How does a binder hold on to an exposed β-strand? The backbone offers hydrogen bonds that demand precise geometry, while the side chains mix greasy surfaces with positive charges. That is the problem posed by this site on the bacterial UPF0178 protein D1F64_03540.

Here is the target: MTEIFVDADACPVKDEVVRVGERHGLVMHFVSNQWMRLDDSPLVKRVIVPDGPDMADDWIVEHIAGADVAITTDIPLAARCMEKAARVLGPTGKPFTEDSIGMALAMRELHQQLRDSGEMMGGNRGFTRQDRSRFLSALENMVQAAKRG

And here is our starting nanobody: DVQLVESGGGSVQAGGSLRLSCAASGKTYSLNSMGWFRQAPGKEREGVAAGSTSYPHTYYADSVKGRFTVSLDNAENTVYLQMNSLKPEDTALYYCAAANFIIVGFHKPELYDYWGQGTQVTVSS

Predicted starting complex, target first:
Amino acid sequence: MTEIFVDADACPVKDEVVRVGERHGLVMHFVSNQWMRLDDSPLVKRVIVPDGPDMADDWIVEHIAGADVAITTDIPLAARCMEKAARVLGPTGKPFTEDSIGMALAMRELHQQLRDSGEMMGGNRGFTRQDRSRFLSALENMVQAAKRG
Amino acid sequence: DVQLVESGGGSVQAGGSLRLSCAASGKTYSLNSMGWFRQAPGKEREGVAAGSTSYPHTYYADSVKGRFTVSLDNAENTVYLQMNSLKPEDTALYYCAAANFIIVGFHKPELYDYWGQGTQVTVSS
Repeated sequence: MTEIFVDADACPVKDEVVRVGERHGLVMHFVSNQWMRLDDSPLVKRVIVPDGPDMADDWIVEHIAGADVAITTDIPLAARCMEKAARVLGPTGKPFTEDSIGMALAMRELHQQLRDSGEMMGGNRGFTRQDRSRFLSALENMVQAAKRG
Repeated sequence: DVQLVESGGGSVQAGGSLRLSCAASGKTYSLNSMGWFRQAPGKEREGVAAGSTSYPHTYYADSVKGRFTVSLDNAENTVYLQMNSLKPEDTALYYCAAANFIIVGFHKPELYDYWGQGTQVTVSS
């Protein structure tokens, strides 16, 4: 049975995940080291991990399986989940693939080199209503694909 | 609403054993963590042992590890604490606690939503 795992720290699409997960009858795990306000639903599991680096990531990887979907922006977490055959989606609606992981790692390397040289790239843009709409569609498609195997 | 009812407390000699039980009633479908805290006179409440209804992880305070065992019976909505090799320093009021969250670890009592009234454990020399 497909389940959804959310890296909930600074996640802007929690409500969208709940909408799709409830529509499909899927258990959803929202993982954070901080208290979370979420709808009171039997399908919504709020997981509180201890403070410390990678505690949420480690918990997600320990529990995720090949039929499952992960929501994160964290490239190392995405790679670890994909090693377990899970599907991974970013909050802007962009899936991670083997190719996109490779590209994302290359972009991290480039951004680090530019930062080291003093040529900073632009900061984080704001999260938009269009991002939410793209995410809903992408999550719906990914859930349908995950349920098919 | 969830209600927690502890039982099994009492007095024993050092080296003895007790088994605490805590039965949950009400809207128990929302519970994802259950555990035990204790408070000795003049001390702060401290976590003793905890587990999850959804995952097989259990947690113990260092002072009780190897002597106490927590277990959950999801069918009966009950958590147990088997206390072996009891010491006088285990004397305390023991509280059952439960939460809607899956709590990894147990050291933050403010994460627990529901509390029992407590059951006294007294261990004499």

Every structure and effect I describe comes from computational prediction, and none is measured.

At the start, the binder's CDR3 lies along the strand, with I102 and V104 making backbone hydrogen bonds to target R46 and I48. Binder F101 rests against target W35, R46 and I48, while Y55 in CDR2 meets target H29, W59 and H63.

Our first trial is N100K, in CDR3, and this variant is predicted to bind more strongly. Both asparagine and lysine only graze target R46, so the local contact does not explain the gain. Elsewhere, binder H57 and H107 pick up packing against target H63 and P50, respectively. We carry N100K forward.

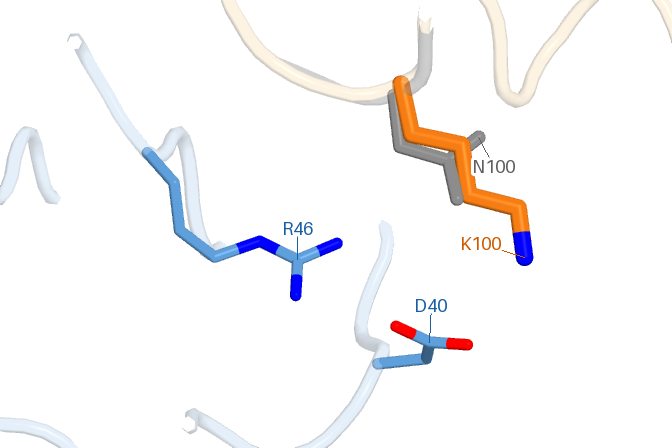
N100K is shown near target D40 and R46, with the old side chain gray, the new one orange and target residues blue. These views use one predicted model apiece and draw its polar contacts as dashes; the discussion ignores those that don't recur across predictions.

What is modeled next is H107F, also in CDR3, and it appears to enhance binding. The histidine lies against target I48, V49 and P50 and hydrogen-bonds to the V49 backbone. The phenylalanine makes no lasting contact, but its neighbor F106 takes over that hydrophobic patch, perhaps suiting it better. H107F joins the running best.

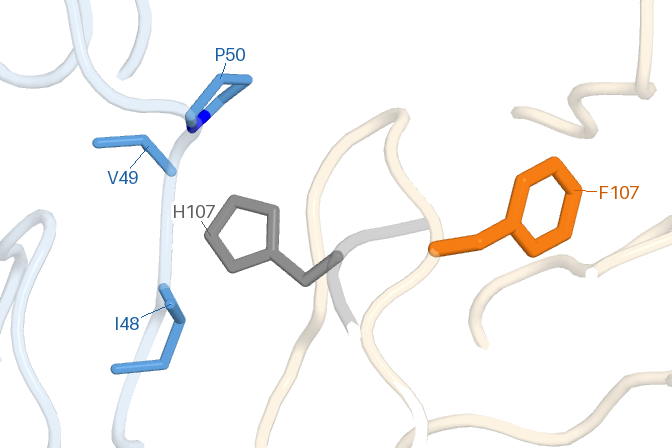
H107F is shown with target I48, V49 and P50.

With K100R, predicted binding holds about steady. Where lysine only brushes target R46, arginine brings a like charge close to it, while binder N32 gains a hydrogen bond to target K45. These effects may offset each other. We keep K100.

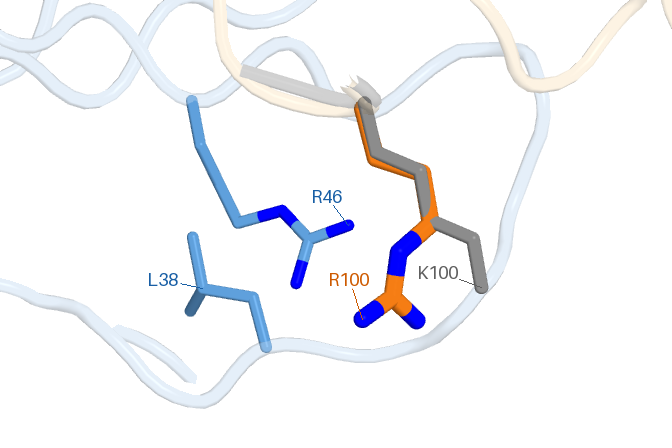
K100R appears beside target L38 and R46.

Moving to CDR2, the Y55T variant is expected to bind less strongly than the running best. Tyrosine hydrogen-bonds to target H29 and nestles against it and the helical residues W59 and H63. Threonine scarcely reaches H63, which suggests it is too short to span this aromatic cluster.

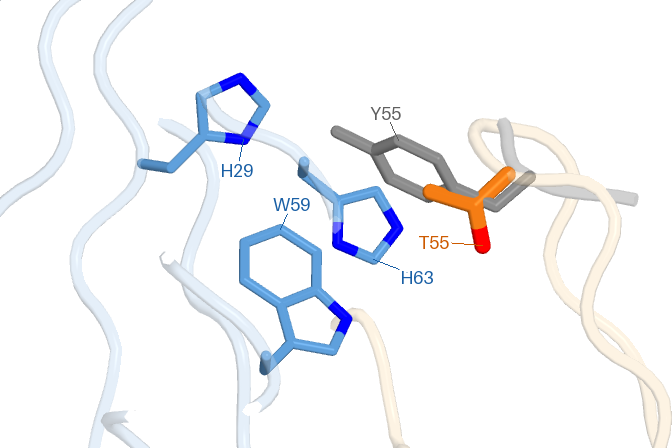
Y55T is drawn with target H29, W59 and H63.

What is modeled in the next trial is F101K, in CDR3, and it appears to impair binding severely. Phenylalanine touches target W35, M36, R46 and I48; lysine keeps only R46 and I48, and binder V104 loses its packing against target I48. Lost hydrophobic contact and a positive charge beside arginine could both contribute.

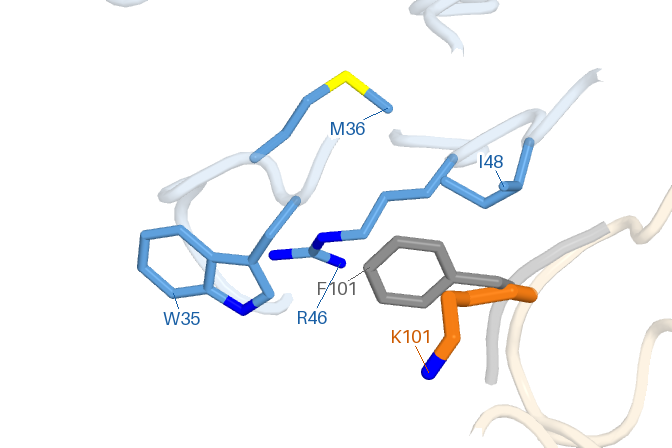
F101K is shown among target W35, M36, R46 and I48.

With Y55S, predicted binding weakens. Serine holds no stable contact with the target, giving up the tyrosine's hydrogen bond and ring packing. A hydroxyl alone, whether on serine or threonine, seems insufficient here.

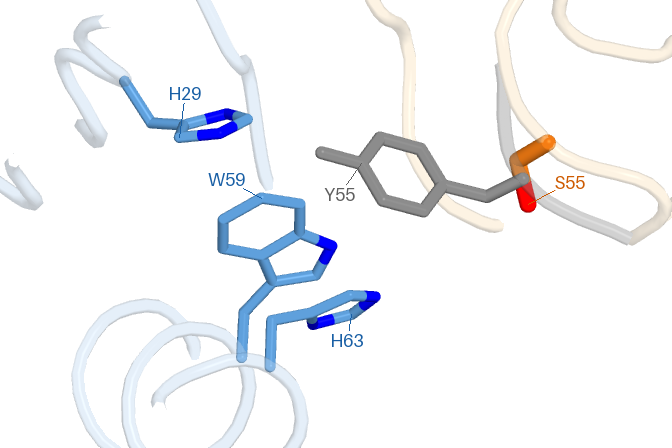
Y55S appears with target H29, W59 and H63.

Back in CDR3, the I102F variant is predicted to bind less strongly. The backbone hydrogen bonds to target R46 and I48 survive, but the ring loses isoleucine's contact with target V47. Binder Y55 also trades target H63 for V47, hinting that the extra bulk disturbs the surrounding fit.

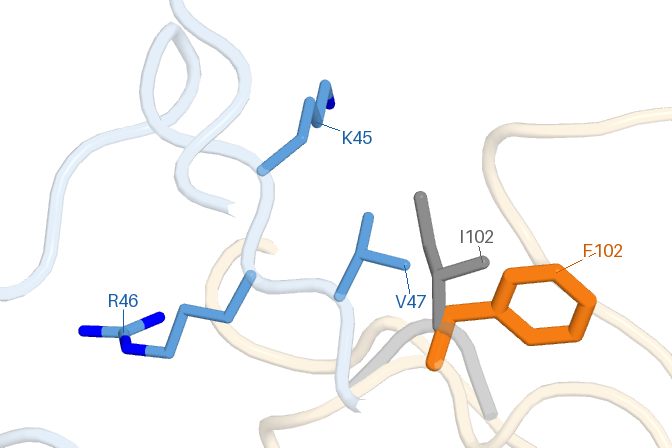
I102F is drawn beside target K45, R46 and V47.

What is modeled in this case is I102K, and it appears to impair binding greatly. The complex cannot be placed reliably, so we have no new contacts to read. One plausible cost is putting a charge where isoleucine covers the hydrophobic target V47.

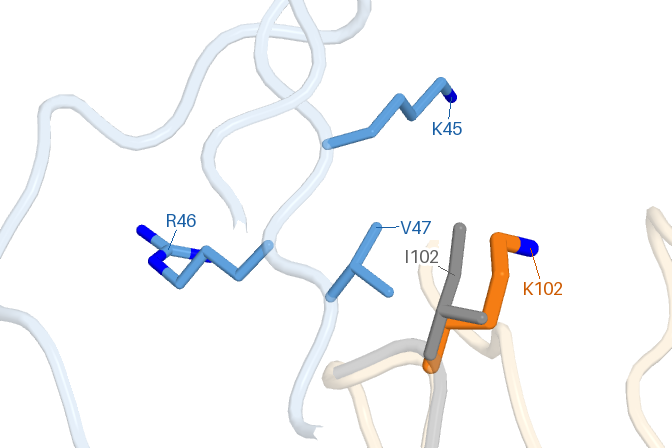
I102K is shown with target K45, R46 and V47.

With N32Q, in CDR1, binding is expected to weaken. Either amide makes only glancing contact with target K45, although binder V104 loses its packing against target I48. The longer side chain may act indirectly, but the contacts leave the cause unclear.

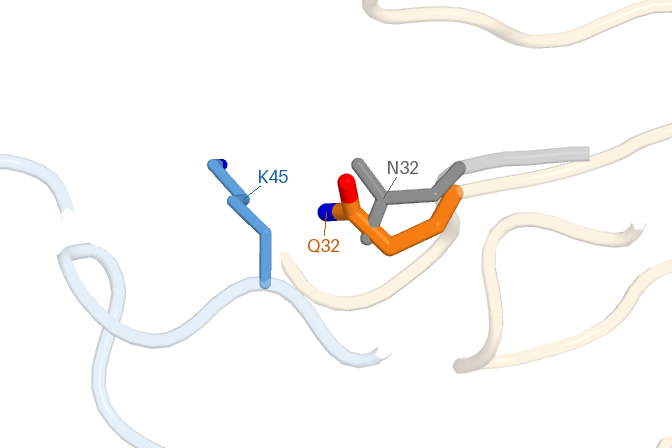
N32Q appears next to target K45.

The F106K variant, in CDR3, is computed to bind less strongly. Phenylalanine covers target I48, V49 and P50. Lysine still lies against I48 and P50, and adds hydrogen bonds to the backbone of target N33 and V49 and a salt bridge to target D51. Binder V104 meanwhile exchanges packing on target I48 for P50. Apparently the new polar contacts do not repay the loss of the ring.

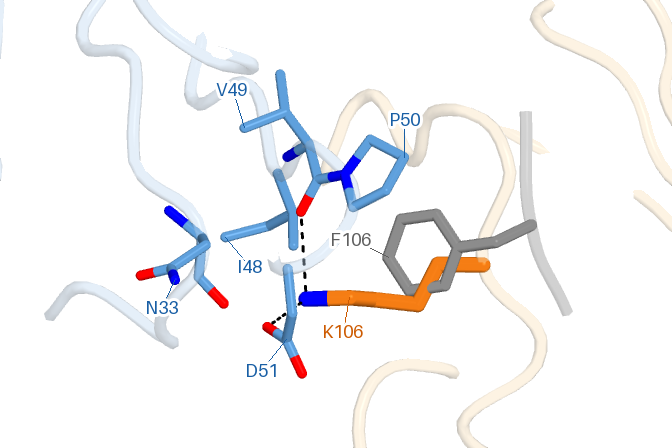
F106K is drawn with target N33, I48, V49, P50 and D51.

Now V104P is modeled in CDR3, and it appears to impair binding sharply. Valine hydrogen-bonds through its backbone to target I48 and touches I48, V49 and W59. Proline touches target V47 and W59, and the hydrogen bond is gone. With no amide hydrogen and a constrained backbone, proline likely disrupts the strand pairing.

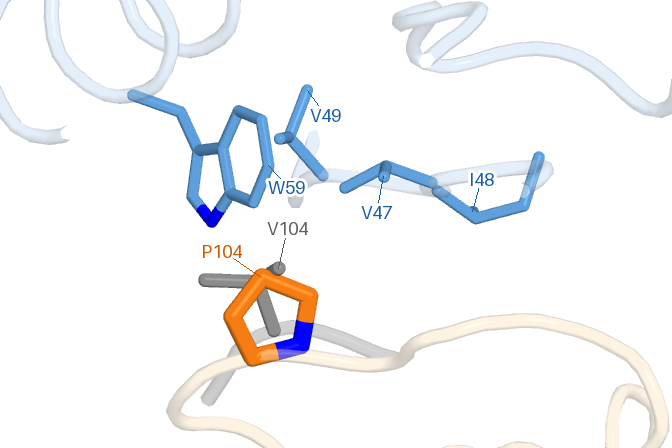
V104P is shown with target V47, I48, V49 and W59.

With I102L, computed binding weakens greatly. Yet leucine preserves the backbone bonds and the contact with target V47, and even reaches target W59. The contacts do not explain this. Isoleucine's β-branching, which favors an extended strand, may matter, since leucine, phenylalanine and lysine all lack it.

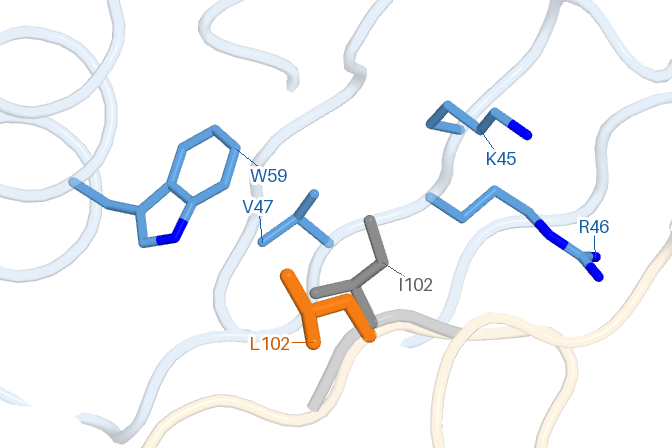
I102L appears with target K45, R46, V47 and W59.

The N32T variant is predicted to bind far less strongly. Asparagine's faint contact with target K45 disappears, which seems too little to account for so large a drop. Branching here might alter the binder's own loop packing, but that is conjecture.

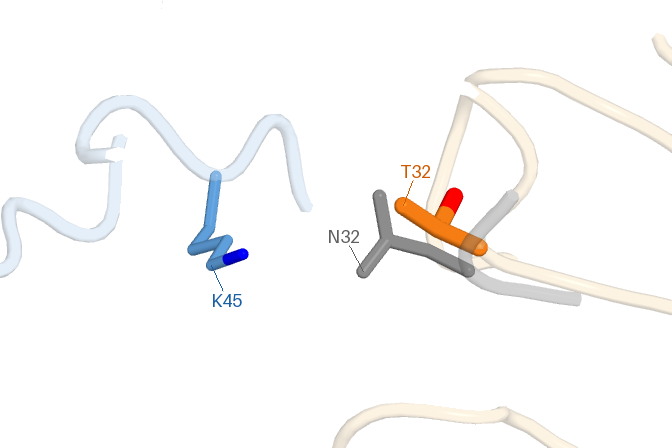
N32T is drawn near target K45.

What is modeled this time is F101D, and it appears to enhance binding. Aspartate gives up the ring's packing against target W35, M36 and I48, but hydrogen-bonds to W35 and forms a salt bridge with target R46. Binder V104 loses its packing against target I48, just as with F101K, so the opposite outcomes point toward charge complementarity. This substitution joins N100K and H107F in the running best.

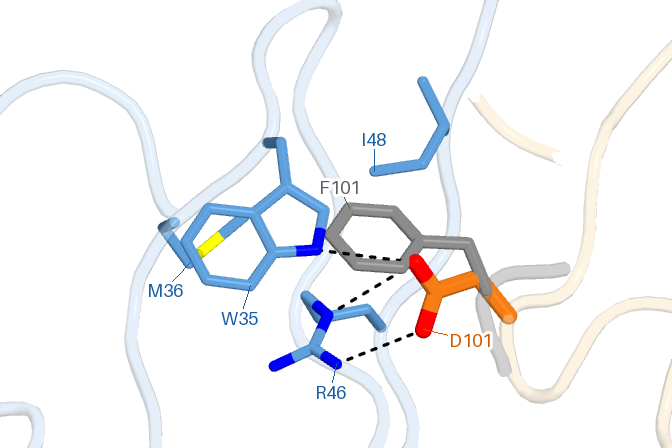
F101D is shown among target W35, M36, R46 and I48.

With V104M on that new background, predicted binding weakens steeply. Methionine retains valine's backbone bond to target I48 and its contacts with target V49 and W59, so these offer no explanation. A compact, β-branched residue may support the strand better than either methionine or proline.

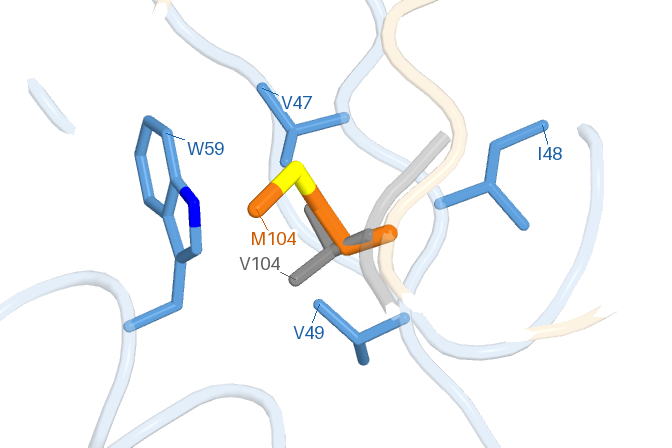
V104M appears with target V47, I48, V49 and W59.

The N32E variant is expected to bind about as strongly as the running best. Glutamate turns a marginal contact with target K45 into packing and a salt bridge, perhaps only offsetting the cost of replacing asparagine. We keep N32.

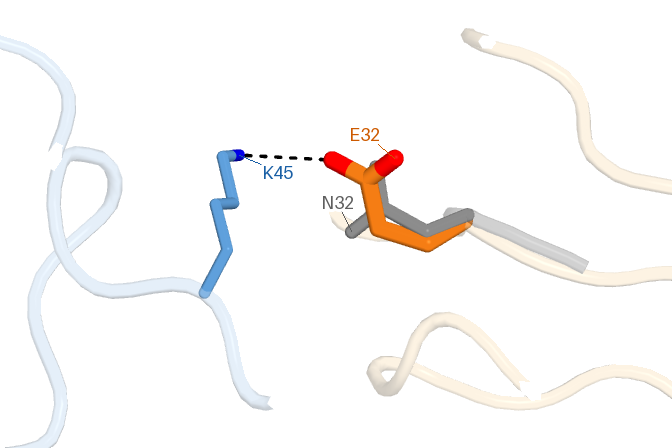
N32E is drawn beside target K45.

The best design overall therefore carries N100K, F101D and H107F. Its interface is modeled with confidence, and it is predicted to bind far better than the starting nanobody.

Here is its sequence: DVQLVESGGGSVQAGGSLRLSCAASGKTYSLNSMGWFRQAPGKEREGVAAGSTSYPHTYYADSVKGRFTVSLDNAENTVYLQMNSLKPEDTALYYCAAAKDIIVGFFKPELYDYWGQGTQVTVSS

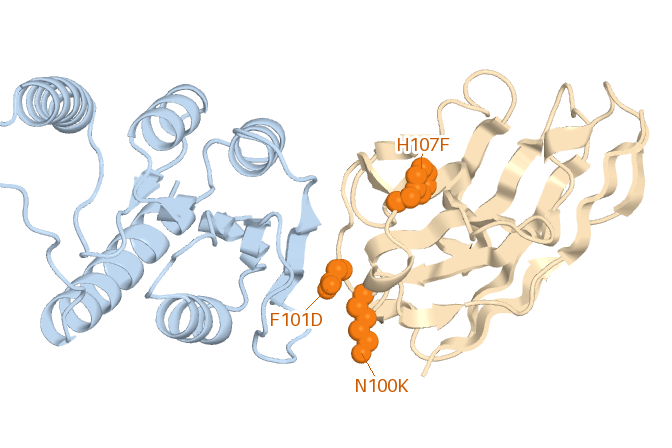
The whole final complex shows the target in pale blue and the binder in pale orange, with side chains that differ from the start as orange spheres.

So what does this target want? The predictions favor a CDR3 that pairs with the backbone of target R46 and I48, using β-branched I102 and V104 to cover target V47, V49 and W59. Around that core, they favor aspartate at binder position 101, facing target R46 and W35, and aromatic rings on either side: Y55 against target H29, W59 and H63, and F106 over target I48, V49 and P50. They also favor lysine or arginine at binder position 100 and phenylalanine at 107, whose benefits may be indirect.

On the binder, they argue against lysine at 101, 102 or 106, small polar residues at 55, and glutamine or threonine at 32. They also disfavor proline at 104, and even hydrophobic substitutions at 102 and 104. At this site, neither a conservative substitution nor an extra salt bridge guarantees that predicted binding is preserved.